# Side-chain changes in a minibinder against a Streptomyces recombinase domain protein

The target is a resolvase/invertase-type recombinase catalytic domain-containing protein from Streptomyces.

Target sequence: MTRTSTPAVLYICASRSQDVPGVAHERAVQEGRDFAVKNGLRIVAEIVDRYGEPVPQRRAGWLRVREMAEQGEAEVVITRWPNALSPVSEFRHPELDHLGRHGAQLFFSWAPLSAMAGGGGAR

Starting binder sequence: QTLRLSELYTPEGKKIYAEIRRVSKKVVEGKISAKRLAKKLGVSEDEVSDIAEFFSGDIDSVVEVGKAKNLSDEEMDELIQQALRIVKAANQ

All structures and shifts in binding described here come from computation, not experiment.

## Round 1: I32M

Changing the binder's I32 to methionine leaves predicted affinity about the same. Neither side chain at this loop position keeps a contact with the target, and the starting design remains the incumbent, the best so far.

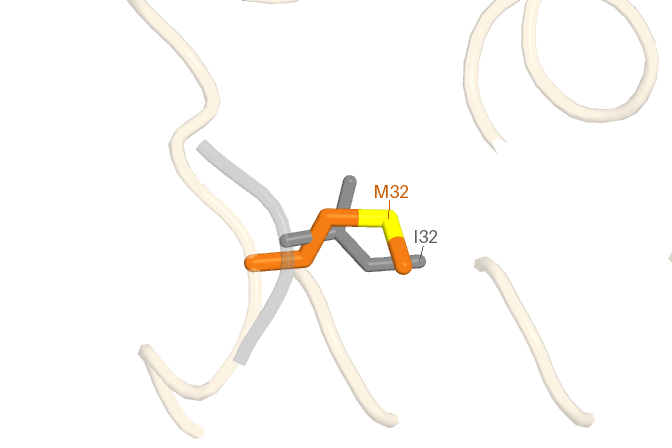
I32M, with the old side chain gray and the new one orange; target residues, blue in close-ups, are too distant to appear here. Dashes in these pictures mark polar contacts in a single prediction; the text counts only contacts that most of the models share.

## Round 2: D58F

With D58F, predicted affinity decreases sharply. The binder's loop aspartate hydrogen-bonds to the target's P87 backbone and to the backbone and side chain of S89, whereas the variant cannot be placed reliably on the target. A bulky, nonpolar ring probably suits this polar site poorly, and D58 stays.

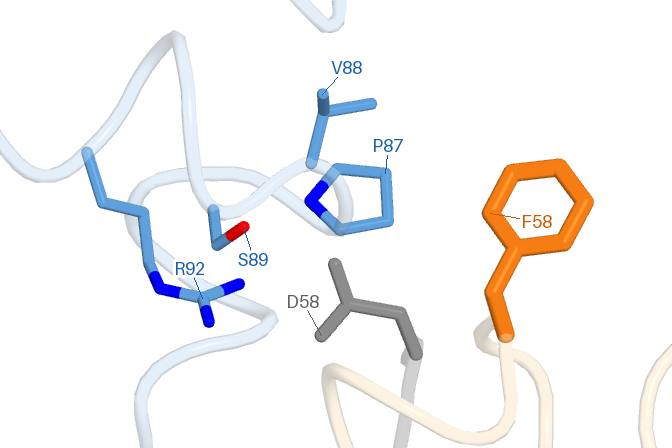
D58F beside target residues P87, V88, S89 and R92.

## Round 3: E45V

E45V brings a large increase in predicted affinity. The glutamate in binder helix 3 has no lasting target contact, but valine packs against the target's V20. Binder A34 and K35 also gain backbone hydrogen bonds to target D19, while binder S61 loses its bond to target R92.

Trading a negative charge for a small hydrophobic group may help the target's D19 and V20 settle against the binder. This variant becomes the incumbent.

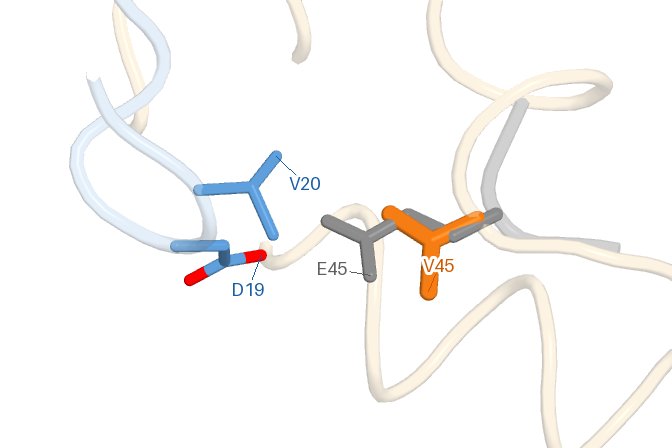
E45V with target residues D19 and V20.

## Round 4: D46N

Predicted affinity decreases when D46, in binder helix 3, becomes asparagine. Both residues rest against target R27, but only aspartate forms a salt bridge with it. Since their shapes are similar, the lost charge is the likely cost in this incumbent, which keeps D46.

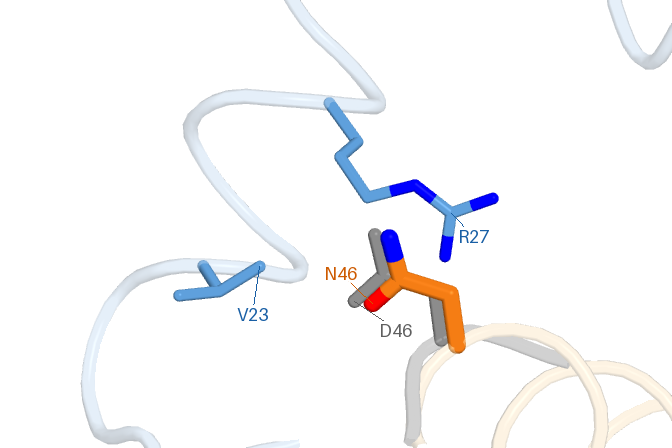
D46N near target residues V23 and R27.

## Round 5: L5Y

L5Y increases predicted affinity. Neither leucine nor tyrosine in this binder loop touches the target consistently, so the contacts do not explain the gain. Y5 joins V45 in the incumbent.

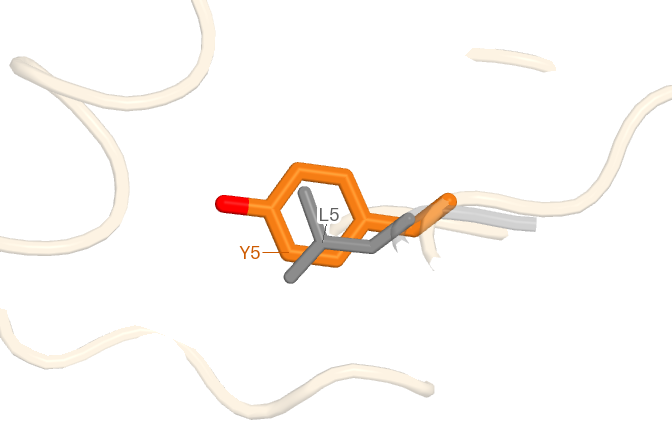
L5Y, with no target residue near enough to draw.

## Round 6: K69A

K69A causes a steep decrease in predicted affinity. From binder helix 4, lysine lies against target F108 and W110 and hydrogen-bonds to their backbones. Alanine has neither the reach nor a side-chain donor, which may be why no dependable bound arrangement emerges. The change is dropped.

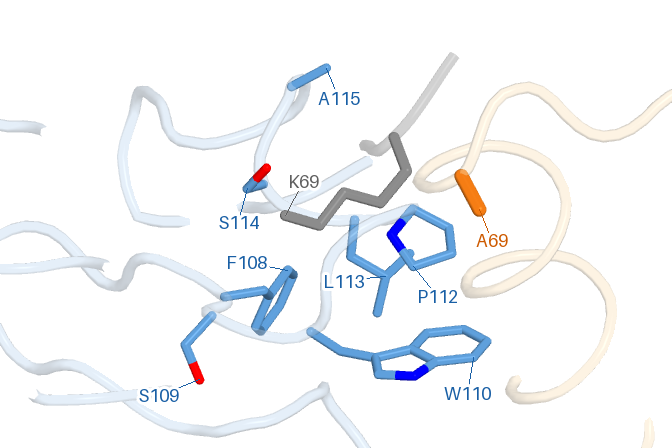
K69A with target residues including F108, S109, W110 and P112.

## Round 7: K69Q

With glutamine at the same position, K69Q, predicted affinity again decreases greatly. Q69 keeps the hydrogen bond to the target's F108 backbone but loses the packing and the bond to W110. Elsewhere, binder A34, F54 and S61 lose contacts with target D19, W81 and N83, respectively.

The F108 bond alone seems insufficient in this incumbent, so K69 stays.

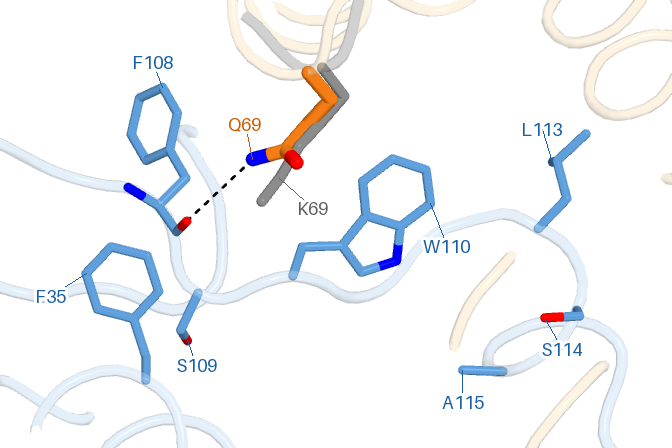
K69Q with target residues including F35, F108, S109 and W110.

## Round 8: V65Y

Predicted affinity increases strongly with V65Y. In binder helix 4, valine touches target P82 and W110. Tyrosine keeps that packing, extends it to F108 and hydrogen-bonds to the W110 backbone. Binder D50 and I51 also gain contacts with W110, although binder S33 and A34 lose hydrogen bonds to target D19, and V45 parts from target V20.

The ring plausibly fills this proline and aromatic patch better, while its hydroxyl can pair with the backbone. The incumbent now carries Y5, V45 and Y65.

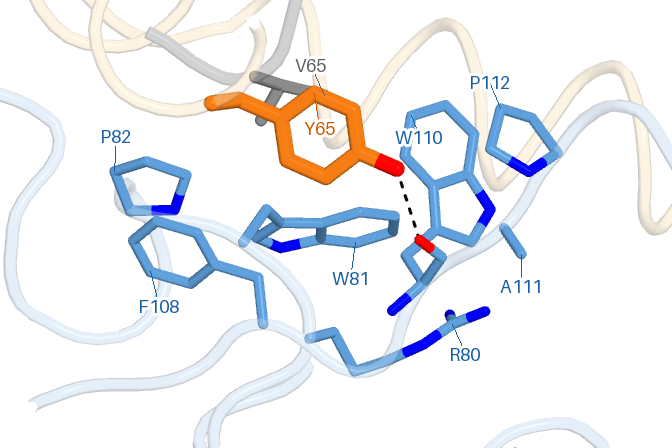
V65Y among target residues including W81, P82, F108 and W110.

## Round 9: E64Y

E64Y makes little difference to predicted affinity. The glutamate in binder helix 4 forms a salt bridge with target R92 and a hydrogen bond with H93. Tyrosine instead leans on target P82, L96 and F108. Target R92 also loses its salt bridge to binder D58 but gains a hydrogen bond with binder S61.

New packing appears to roughly offset the lost charge pairing, and the incumbent keeps E64.

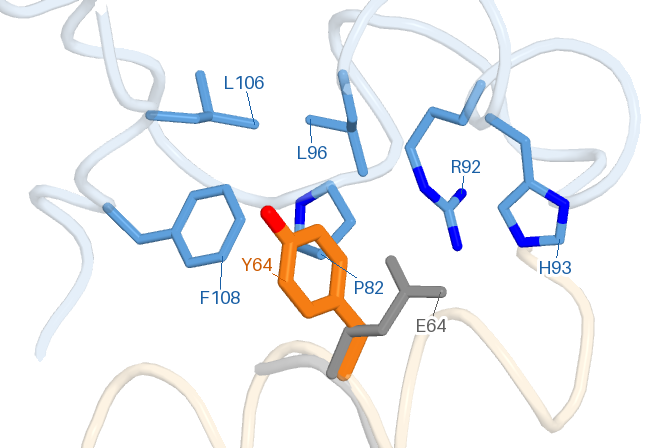
E64Y with target residues including P82, R92, H93, L96 and F108.

## Round 10: V28A

Predicted affinity holds steady after V28A. Valine in binder helix 1 packs against target Y51, whereas the alanine makes a backbone-to-backbone hydrogen bond with target S17. The packing may be minor or compensated by the new bond. V28 is retained.

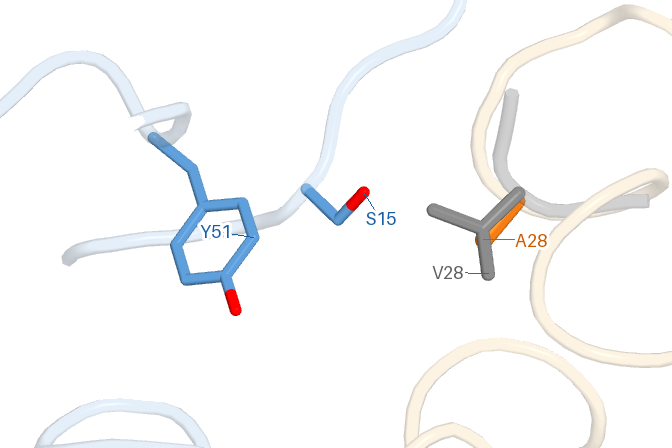
V28A beside target residues S15 and Y51.

## Round 11: K69M

K69M leaves predicted affinity essentially unchanged. In this incumbent, the binder's lysine only hydrogen-bonds to the target's F108 backbone. Methionine exchanges that for packing against target M116, and binder E75 and L79 gain contact with target L113.

Its long nonpolar chain may compensate in a way alanine and glutamine cannot. Alternatively, Y65, absent in rounds 6 and 7, may have taken over lysine's role at target W110. The incumbent keeps K69.

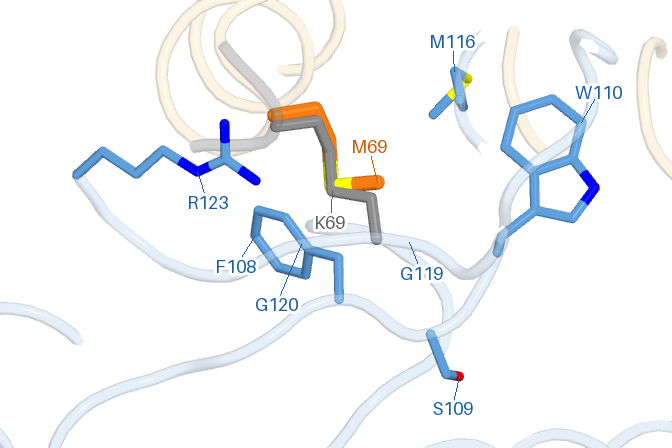
K69M with target residues including F108, W110 and M116.

## Round 12: D46N

Applied to the current incumbent, D46N has no clear effect on predicted affinity. As in round 4, asparagine keeps the packing against target R27 and loses the salt bridge. Those contacts do not explain the different outcome, though an interface containing Y65 may depend less on this charge pair. The change is not carried forward.

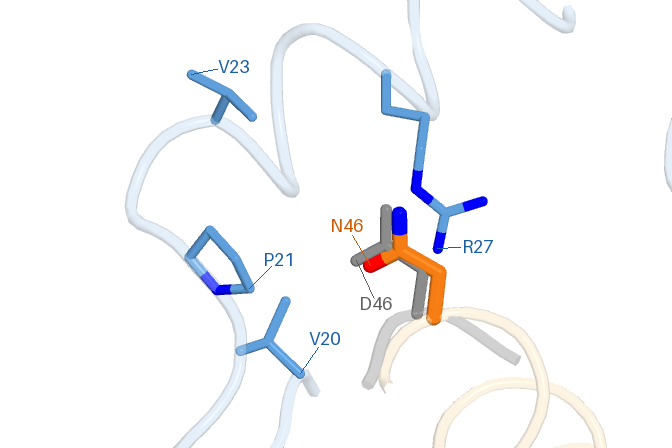
D46N with target residues V20, P21, V23 and R27.

## Round 13: D46L

With D46L, predicted affinity again stays level. Leucine gives up the salt bridge but packs against target V23 as well as R27. Among other shifts, binder E53 gains a hydrogen bond to target S15, and binder D50 loses one to target W110. Charge at position 46 now seems dispensable, but removing it brings no gain, and D46 remains.

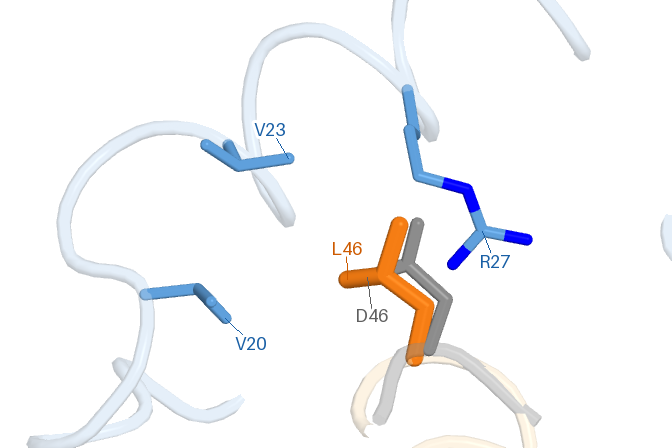
D46L near target residues V20, V23 and R27.

## Round 14: E75M

E75M neither increases nor decreases predicted affinity appreciably. This position in binder helix 5 has no persistent target contact with either side chain, so the added hydrophobic surface apparently goes unused. The incumbent stands.

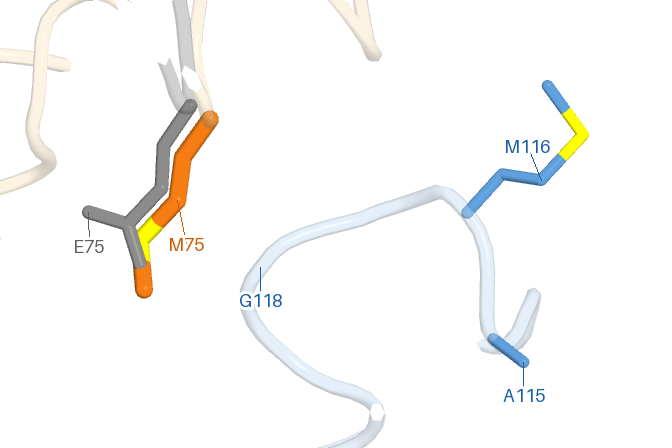
E75M with target residues A115, M116 and G118.

## Round 15: E78D

Predicted affinity is much the same with E78D. Glutamate in binder helix 5 has no stable partner on the target, and the shorter aspartate only grazes target M116, probably too lightly to matter. E78 is kept.

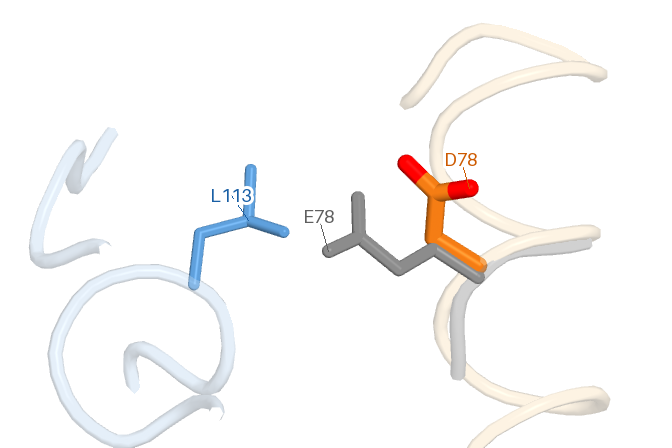
E78D and target residue L113.

## Round 16: D58N

D58N decreases predicted affinity. Asparagine preserves hydrogen bonds to target P87 and S89, but the salt bridge with target R92 becomes a hydrogen bond. The packing against target V88 and S89 and the bond to the S89 backbone disappear.

These losses seem to outweigh both the removal of a like charge near target E90 and a regained bond from binder K69 to the target's W110 backbone. D58 stays.

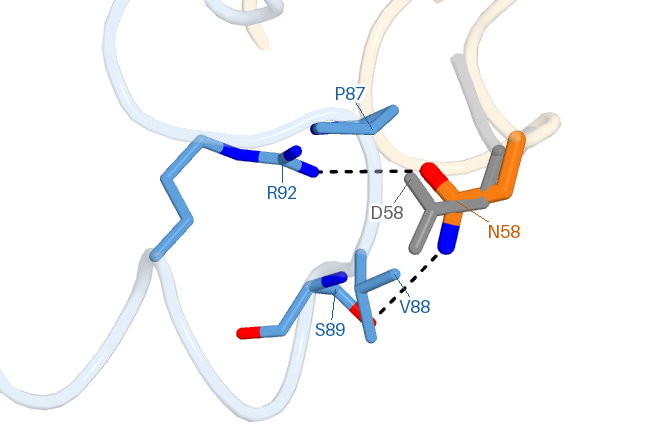
D58N beside target residues P87, V88, S89 and R92.

## Round 17: Y65K

Y65K produces a large decrease in predicted affinity. The binder's tyrosine covers target P82, F108 and W110 and bonds to the W110 backbone, while the lysine variant has no trustworthy placement. A flexible, charged chain is probably a poor substitute for a ring on this nonpolar patch, and Y65 is retained.

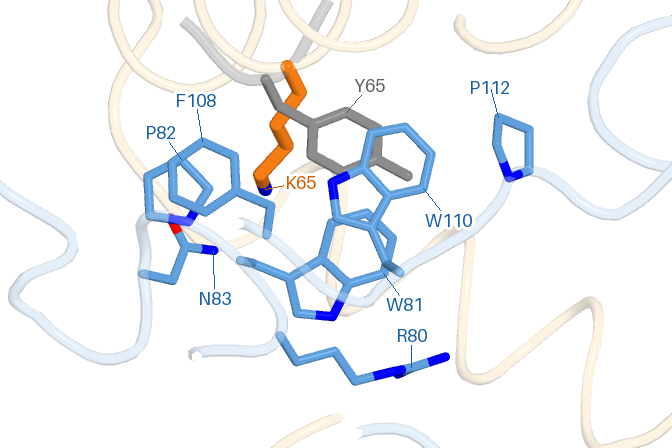
Y65K among target residues including W81, P82, F108 and W110.

## The resulting design

The best design carries L5Y, E45V and V65Y. Its predicted affinity is far above that of the start, and its interface is modelled with confidence.

Final binder sequence: QTLRYSELYTPEGKKIYAEIRRVSKKVVEGKISAKRLAKKLGVSVDEVSDIAEFFSGDIDSVVEYGKAKNLSDEEMDELIQQALRIVKAANQ

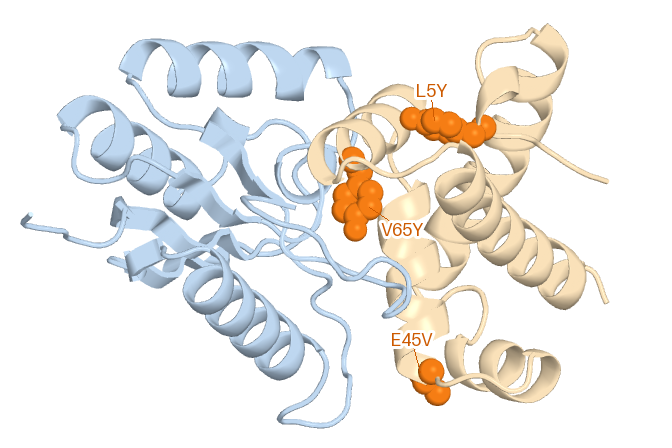
The whole final complex, with the target pale blue, the binder pale orange and the side chains from L5Y, E45V and V65Y as orange spheres.

## What this target wants from a binder

The predictions favor tyrosine at binder position 65, where it combines packing against target P82, F108 and W110 with a backbone hydrogen bond. At position 58 they favor aspartate, which engages the target's P87 to S89 stretch and R92. Between these sites, binder D50 pairs with target R27 and R80, and binder F54 lies against target W81 and W110, though neither position is varied here.

Valine is preferred to glutamate at binder position 45, and tyrosine to leucine at position 5, although neither holds a target contact in the final model. With Y65 present, position 46 tolerates asparagine or leucine, position 64 tyrosine and position 69 methionine.

The predictions argue against phenylalanine or asparagine at 58, and against lysine or the smaller valine at 65. They also disfavor alanine or glutamine at 69, at least without Y65. As D46N shows, the cost of a change can depend on what the rest of the binder supplies.